The target was the peptidase C39 domain of the alpha-hemolysin translocation ATP-binding protein HlyB from Escherichia coli O157:H7.

Target sequence: MMSKCSSHNSLYALILLAQYHNITVNAETIRHQYNTHTQDFGVTEWLLAAKSIGLKAKYVEKHFSRLSIISLPALIWRDDGKHYILSRITKDSSRYLVYDPEQHQSLTFSRDEFEKLYQGKVILV

Starting nanobody (VHH), numbered sequentially along the chain: QLQLVESGGGLVQAGGSMRLSCAASRNINNYLMGWHRQAPGKQRELVAKIHYDMTEYADSVKGRFTISRDNTKNTVYLQMNSLKVEDTAVYYCAAEELFEIDYYWGQGTQVTVSS

Predicted complex (target, then binder):
């Protein structure tokens, strides 16, 4: 059984997106910097953490129907305050590929399933 | 296209140790690397995975197996200690490309643990 570390899921998402953009991140250093932080990051906290490592990031609110035009991968919020990384939408917008940093796995949602979890909050990177 | 080549398998006595290697054809920074195994008549199961310093293990191998990586060699290792007959399987190296649905597999290496 694989263990999960929910207290640092926001940091793991940041590290993944930074690496995707070829920004070298020392995971030991950033984990130490936030080792007493036990909650998932909100928008402000995530933007500040991204700035600290040189990852350009911008908060936007996007209606579900406008997601097909944004740059991917992008960070999104679930209604419970946790994250997914939205990584791909099929051309017909019938399937949504996300990465779950809590479970360390990719998930595919139908349009209807994704619309239910999507809260309108996006960070573009 | 990412290619994975496993090596290091073979026959070992119960209680022994063995190290498997997985050489990747290119940089593995954007991949979640792992080892899976498939015993005869069973489904393939995850054994261990690694990305940066994050490691995860199946309960059945925790404390006995260690996954590690050498980024300068684009190689992932599985150190298997205190081997049991139940560990007999074909072991596959796997790479999950970050933010994609693509999964890459090696051809597998046989590990046989004799009593």
């Amino acid at each position: 059984m694989m263990s999960k570390c929910s207290s640092h899921n926001s940091l793991y998402a940041l590290i993944l997106l930074a690496q995707y953009h070829n920004i070298t991140v020392n995971a030991e250093t950033i984990r130490h910097q936030y080792n007493t932080h036990t909650q998932d990051f909100g928008v402000t906290e995530w933007l500040l953490a991204a700035k600290s490592i040189g990852l350009k990031a911008k908060y936007v609110e996007k209606h579900f129907s406008r997601l097909s035009i944004i740059s991917l991968p992008a960070l999104i919020w679930r209604d419970d305050g946790k994250h997914y990384i939205l990584s791909r939408i099929t051309k017909d917008s019938s399937r949504y590929l996300v990465y779950d940093p809590e479970q360390h796995q990719s998930l595919t949602f139908s349009r209807d399933e994704f619309e239910k979890l999507y809260q309108g909050k996006v960070i573009l990177v | 296209q990412l290619q994975l080549v496993e090596s290091g398998g073979g026959l070992v006595q119960a209680g022994g140790s063995m190290r498997l290697s997985c050489a990747a054809s290119r940089n593995i920074n954007n991949y979640l690397m792992g080892w899976h195994r498939q015993a005869p008549g069973k489904q393939r199961e995850l054994v261990a995975k690694i990305h940066y310093d994050m490691t995860e293990y199946a309960d059945s191998v925790k404390g006995r197996f260690t996954i590690s990586r050498d980024n300068t060699k684009n190689t992932v290792y599985l150190q298997m200690n205190s081997l049991k007959v139940e560990d007999t399987a074909v072991y596959y190296c796997a790479a999950e490309e970050l933010f994609e649905i693509d999964y890459y597999w090696g051809q597998g290496t046989q590990v046989t643990v004799s009593s």

All structures and changes in binding described here were computed, and none was checked by experiment.

## Trial 1: E56L

The CDR2 swap E56L left predicted binding unchanged. It replaced an acidic side chain with a hydrophobic one, but neither this variant nor the starting nanobody could be placed reliably on the target. The start remained the incumbent, the best design so far.

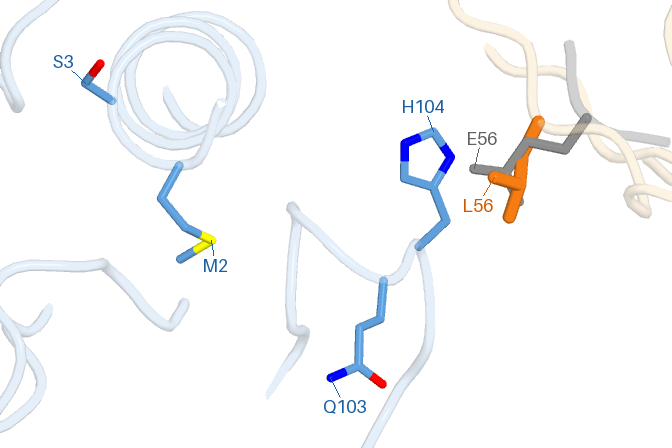
E56L is shown with the old side chain in gray, the new one in orange, and target residues M2, S3, Q103 and H104 in blue. Only one of the repeated predictions is pictured each time, with dashes for its possible hydrogen bonds; the discussion ignores those that don't recur across predictions.

## Trial 2: A58W/E96N

A58W/E96N was as poor a predicted binder as the incumbent. Adding a bulky ring in CDR2 and removing a negative charge from CDR3 produced no dependable binding orientation.

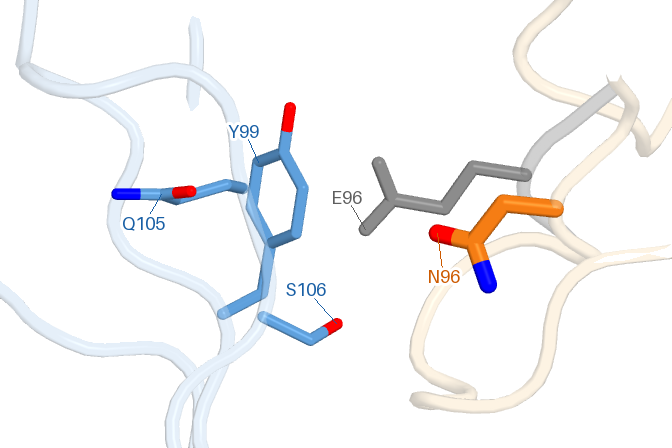
E96N is shown with target Y99, Q105 and S106.

## Trial 3: L98Y

With L98Y in CDR3, predicted affinity stayed level. Tyrosine offered an aromatic ring and a hydroxyl in place of leucine's branched chain, but the complex was too uncertain for contacts to be read.

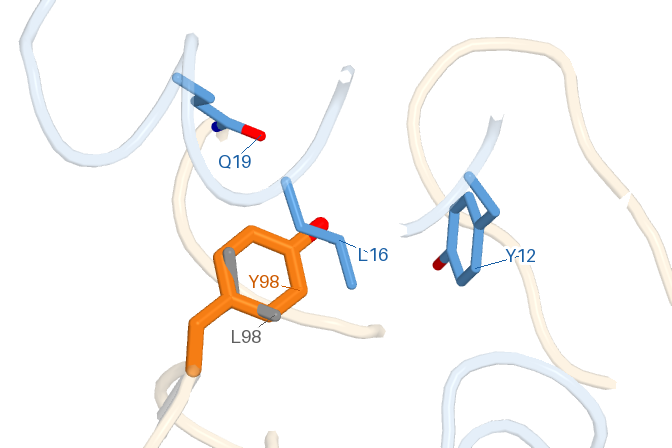
L98Y appears with target Y12, L16 and Q19.

## Trial 4: F99M/I101Q

F99M/I101Q made no difference to predicted binding. CDR3 traded a ring for flexible methionine and a hydrophobic side chain for an amide, and the nanobody's placement stayed unresolved.

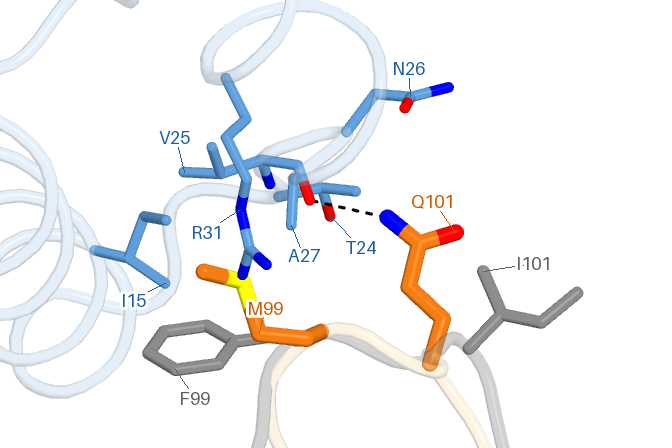
F99M/I101Q is shown with target I15, V25, N26 and R31, the old binder laid onto the new pose.

## Trial 5: H51I/F99I

The modelled interface was no better for H51I/F99I. Isoleucine replaced one ring in CDR2 and another in CDR3 without yielding a credible complex.

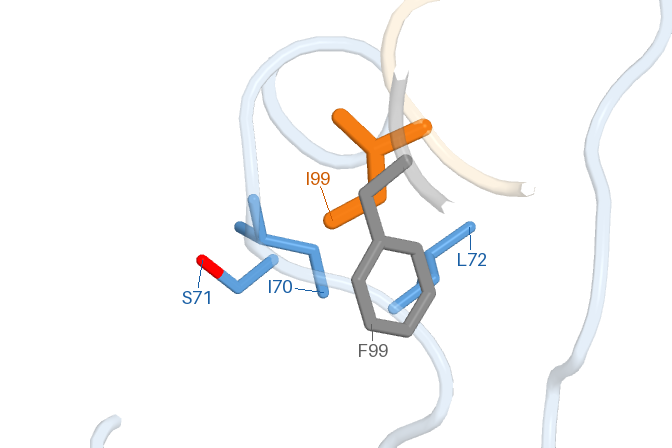
F99I is shown with target I70, S71 and L72, the old binder superimposed on the new pose.

## Trial 6: F99H/E100Y

Predicted binding was unchanged by F99H/E100Y. These neighboring CDR3 swaps made one ring more polar and replaced an acid with an aromatic residue. The binding site was still undefined, and the start remained the incumbent.

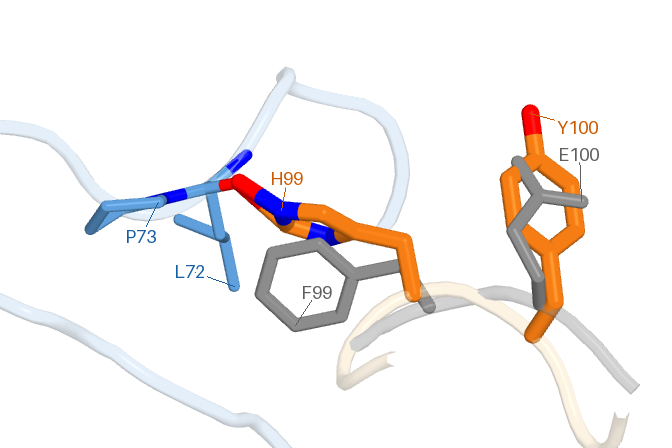
F99H/E100Y appears with target L72 and P73, the old binder overlaid on the new pose.

## Trial 7: E56L/E96Q

E56L/E96Q was predicted to boost binding and became the incumbent. The nanobody now took a defined position, with L56 in CDR2 resting against target Q103 and H104, and Q96 in CDR3 just grazing target S106.

Because E56L alone had not helped, E96Q was needed for this gain, although it was never tested by itself. So slight a contact suggests that losing the glutamate mattered more than acquiring glutamine. Removing that charge had not sufficed in trial 2, however, where E56 remained and A58W was added.

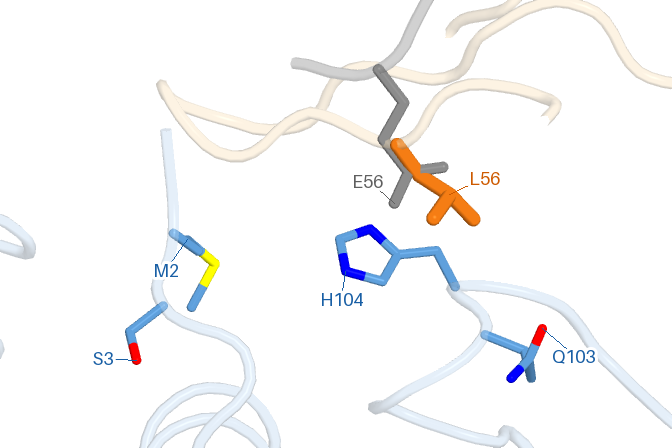
E56L is shown with target M2, S3, Q103 and H104.

## Trial 8: L98S

Predicted affinity decreased with L98S, and the swap was dropped. In the incumbent's CDR3, L98 lay against target Q19, whereas the serine variant had no reliable placement. A small polar residue probably could not supply the packing surface of leucine.

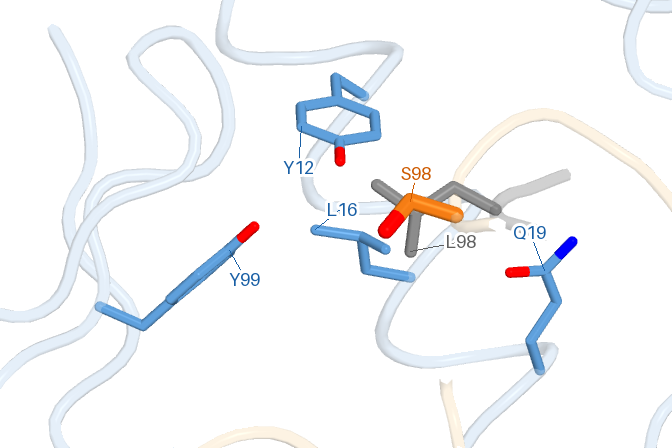
L98S is shown with target Y12, L16, Q19 and Y99, the old binder laid onto the new pose.

## Trial 9: M54L/I101S

M54L/I101S left predicted binding about the same and was not kept. In CDR2, M54 had touched target Y12, and leucine reached target S7 and R31 as well. In CDR3, serine gave up the contact of I101 with target L97, while binder E100 lost its salt bridge to target R88 and its backbone hydrogen bond to target S106. Gains in one loop may have offset losses in the other.

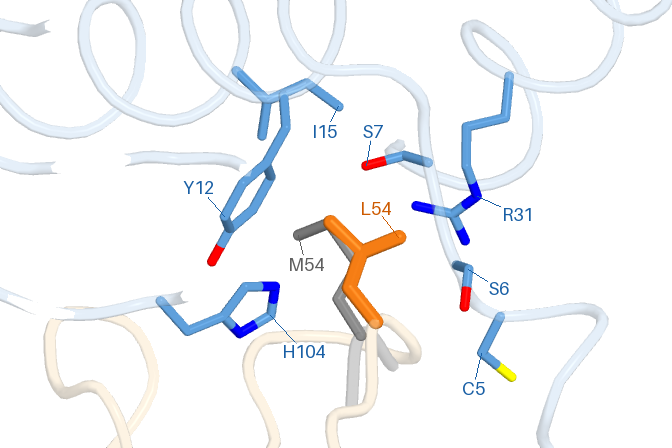
M54L appears with target residues including S7, Y12, I15 and R31.

## Trial 10: Q96H

Q96H had little effect on predicted affinity, so the incumbent stood. Glutamine had only brushed target S106, and histidine made no lasting contact. Elsewhere, binder Y52 gained contacts with target V25, while binder K49 and L56 stopped packing against target H104. The tolerance fitted the idea that position 96 mainly needed to avoid glutamate.

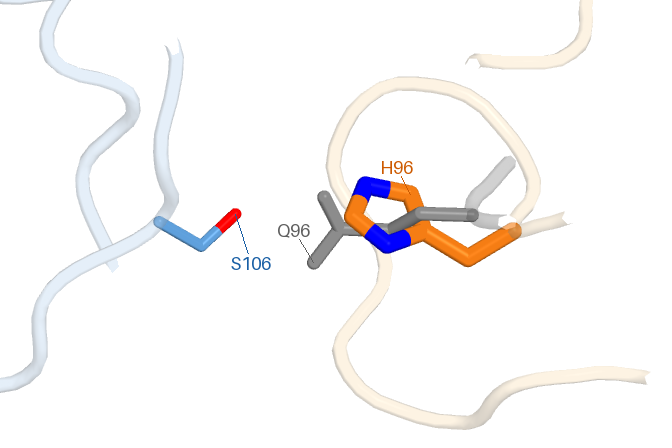
Q96H is shown with target S106.

## Trial 11: Q96N

Predicted binding was essentially unchanged with Q96N, and glutamine stayed. The shorter amide skimmed target S106 just as the longer one had, so the exact reach of this neutral side chain seemed unimportant.

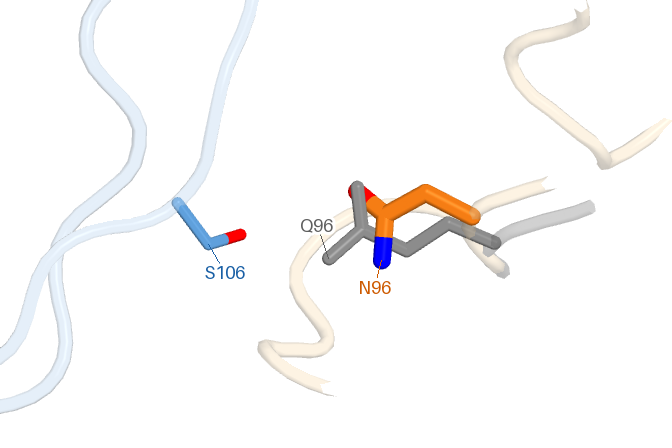
Q96N is shown with target S106.

## Trial 12: K49Q

The CDR2 variant K49Q was about as good a predicted binder as the incumbent, which was retained. Lysine had leaned on target H104 and hydrogen-bonded to its backbone. With glutamine the placement became uncertain, so the contacts did not explain the even result.

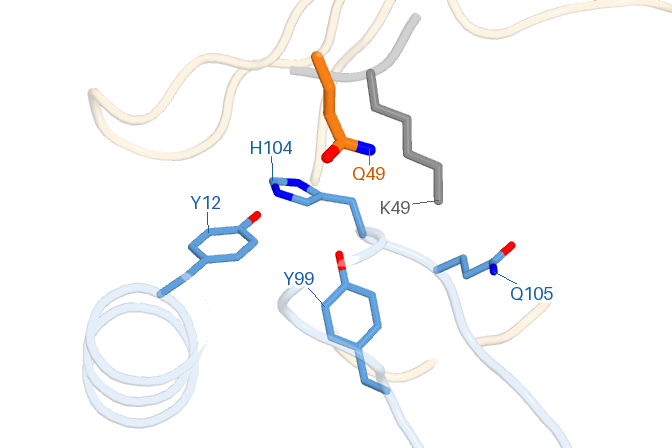
K49Q appears with target Y12, Y99, H104 and Q105.

## Trial 13: K49Q/L56Q

The modelled interface deteriorated with K49Q/L56Q, and the pair was discarded. K49 had engaged target H104, and L56 both target Q103 and H104, but the variant had no trustworthy orientation. Since K49Q alone was tolerated, the decline pointed to L56Q, at least with the lysine absent. A hydrophobic side chain probably suited this patch better than an amide.

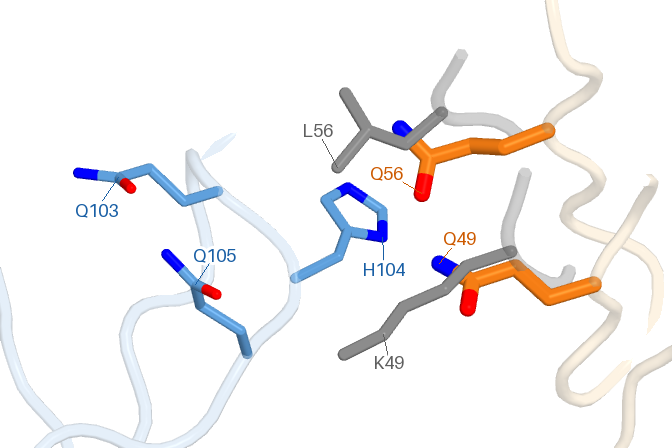
K49Q/L56Q is shown with target Q103, H104 and Q105.

## Trial 14: H51I

Predicted affinity increased greatly with H51I, which joined the incumbent. This CDR2 histidine had hydrogen-bonded to target Y12 and Q19 and rested on the tyrosine. Isoleucine instead packed against target L16 and H104. Nearby, binder Y52 gained contact with target L16, and binder D53 formed hydrogen bonds to target Q19 and the backbone of target A27. Binder N29 and N30 lost their bonds to target Q19.

Covering the hydrophobic target L16 was plausibly worth more than the histidine's hydrogen bonds, which must compete with water. The same swap had achieved nothing alongside F99I in trial 5, so its benefit apparently depended on the surrounding sequence.

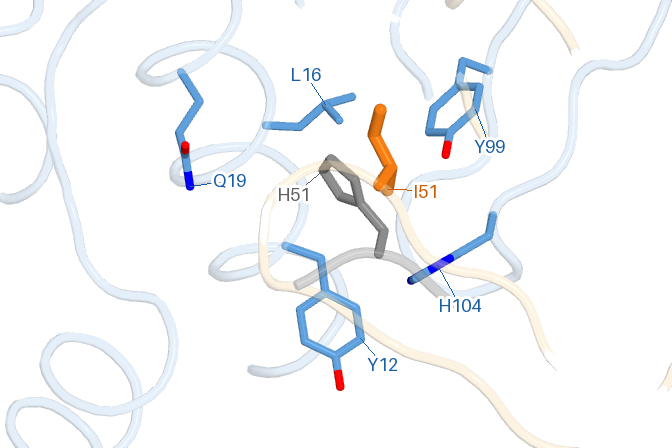
H51I is shown with target Y12, L16, Q19, Y99 and H104.

## Trial 15: L32V/E100Y

L32V/E100Y improved the modelled interface, and both swaps were carried forward. In CDR1, valine kept leucine's contact with target H104 and added target Y99. In CDR3, tyrosine gave up the salt bridge to target R88 but preserved the position's backbone hydrogen bond to target S106. Binder Q96 now bonded to the backbone of target S106, and binder I101 settled against target S106 and L107, although binder L56 left target H104.

A closer fit along this target strand may have outweighed the lost salt bridge. Neither swap was tested alone, so the credit could not be divided.

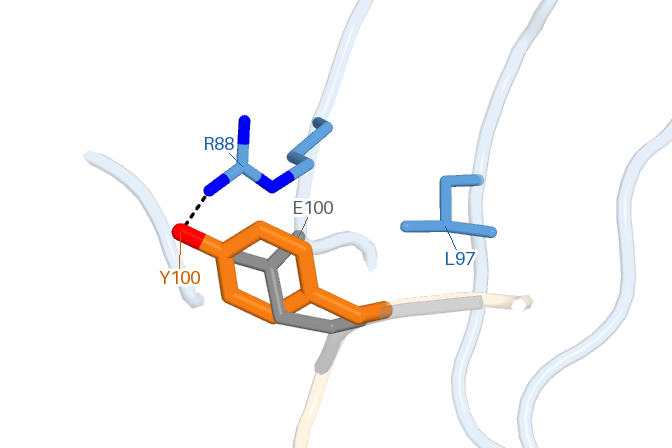
E100Y appears with target R88 and L97.

## Trial 16: Q96N

On the new incumbent, Q96N left predicted affinity about level and was not adopted. Asparagine reduced the hydrogen bond with the backbone of target S106 to a glancing contact, and binder I101 lost touch with target T108. Neither interaction appeared essential.

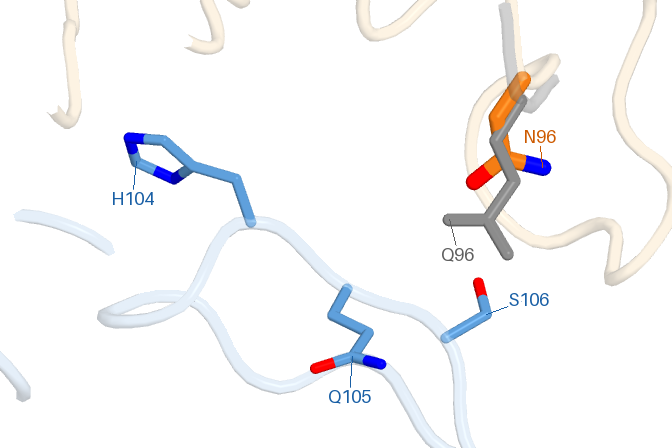
Q96N is shown with target H104, Q105 and S106.

## Trial 17: Y100Q

Predicted binding held steady with Y100Q, so tyrosine remained. Glutamine kept the backbone hydrogen bond to target S106, an interaction that requires no particular side chain. The gain in trial 15 therefore probably did not depend on the aromatic ring.

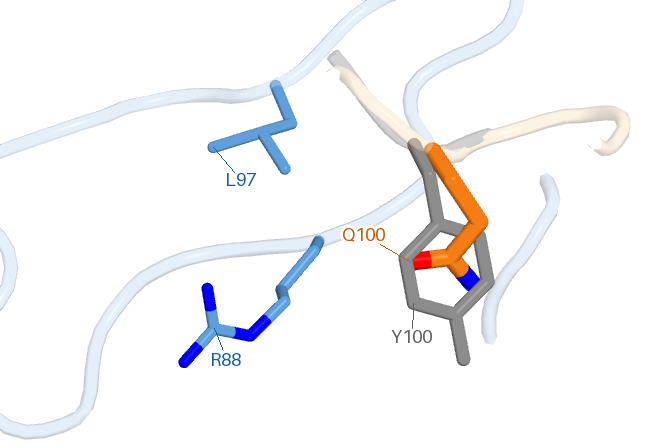
Y100Q is shown with target R88 and L97.

## Trial 18: I51V/Y103L

I51V/Y103L was a comparable predicted binder and did not displace the incumbent. Valine, one carbon smaller than isoleucine, still packed against target L16 and H104. In CDR3, Y103 had scarcely reached target Q105, and leucine found no stable partner. A branched hydrophobic residue seemed sufficient at position 51, while position 103 looked peripheral.

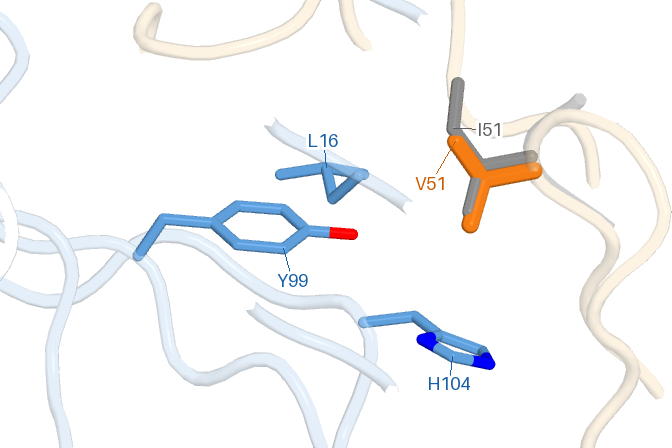
I51V appears with target L16, Y99 and H104.

## Trial 19: K49Q/D53W

K49Q/D53W was predicted to diminish binding sharply, and both CDR2 swaps were rejected. Glutamine still touched target H104 but lacked lysine's hydrogen bonds to the backbone of target Q103 and H104. Tryptophan spread over target C5, I15, A27 and R31, sacrificing aspartate's hydrogen bonds to target Q19 and the backbone of target A27. CDR3 also lost contacts with target S106 and L107.

Extra bulk apparently could not replace well-placed polar groups. The earlier tolerance of K49Q made D53W the likelier cause, but that test used a different incumbent, so either swap could have contributed.

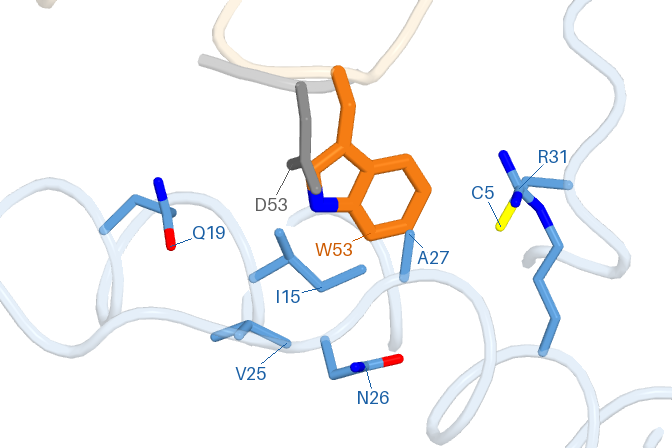
D53W is shown with target residues including C5, I15, Q19, A27 and R31.

## What the predictions favored

The best design carried L32V/H51I/E56L/E96Q/E100Y. It was a far better predicted binder than the start, with a confidently modelled interface.

Final sequence: QLQLVESGGGLVQAGGSMRLSCAASRNINNYVMGWHRQAPGKQRELVAKIIYDMTLYADSVKGRFTISRDNTKNTVYLQMNSLKVEDTAVYYCAAQELFYIDYYWGQGTQVTVSS

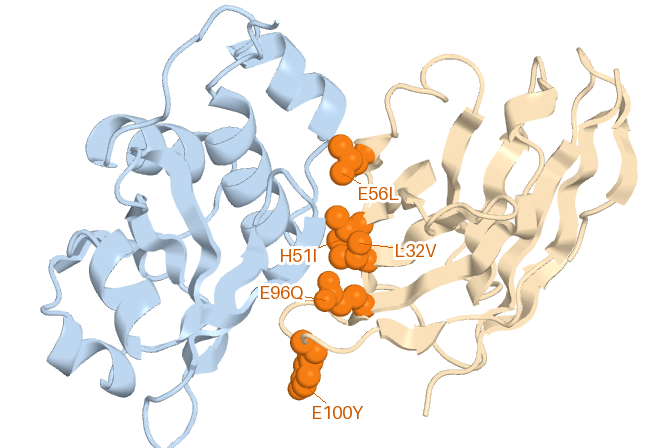
The whole final complex is shown with the target in pale blue, the binder in pale orange, and side chains that differ from the start as orange spheres.

The predictions favored hydrophobic cover for the target helix around L16 and the strand residues around target H104. A branched aliphatic residue at binder position 51, isoleucine or valine, bridged the two, while binder V32 met target Y99 and H104, and binder L56 met target Q103. Binder Y52, M54, L98 and F99 also gathered around target L16, with the F99 ring extending to target Y20, P73, I85, S87 and Y99. The case for Y52 and F99 rested on modelled contacts rather than isolated swaps.

The favored polar contacts relied largely on backbone atoms. Binder K49 bonded to the main chain of target Q103 and H104, and the compact D53 to that of target A27 as well as to target Q19. Binder position 100 used its own backbone to reach target S106 and accepted tyrosine or glutamine. Position 96 tolerated glutamine, asparagine or histidine.

The predictions argued against keeping glutamate at binder position 96 or histidine at 51, and against serine at 98. They also disfavored glutamine at 56 and especially tryptophan at 53, at least when K49 was replaced too.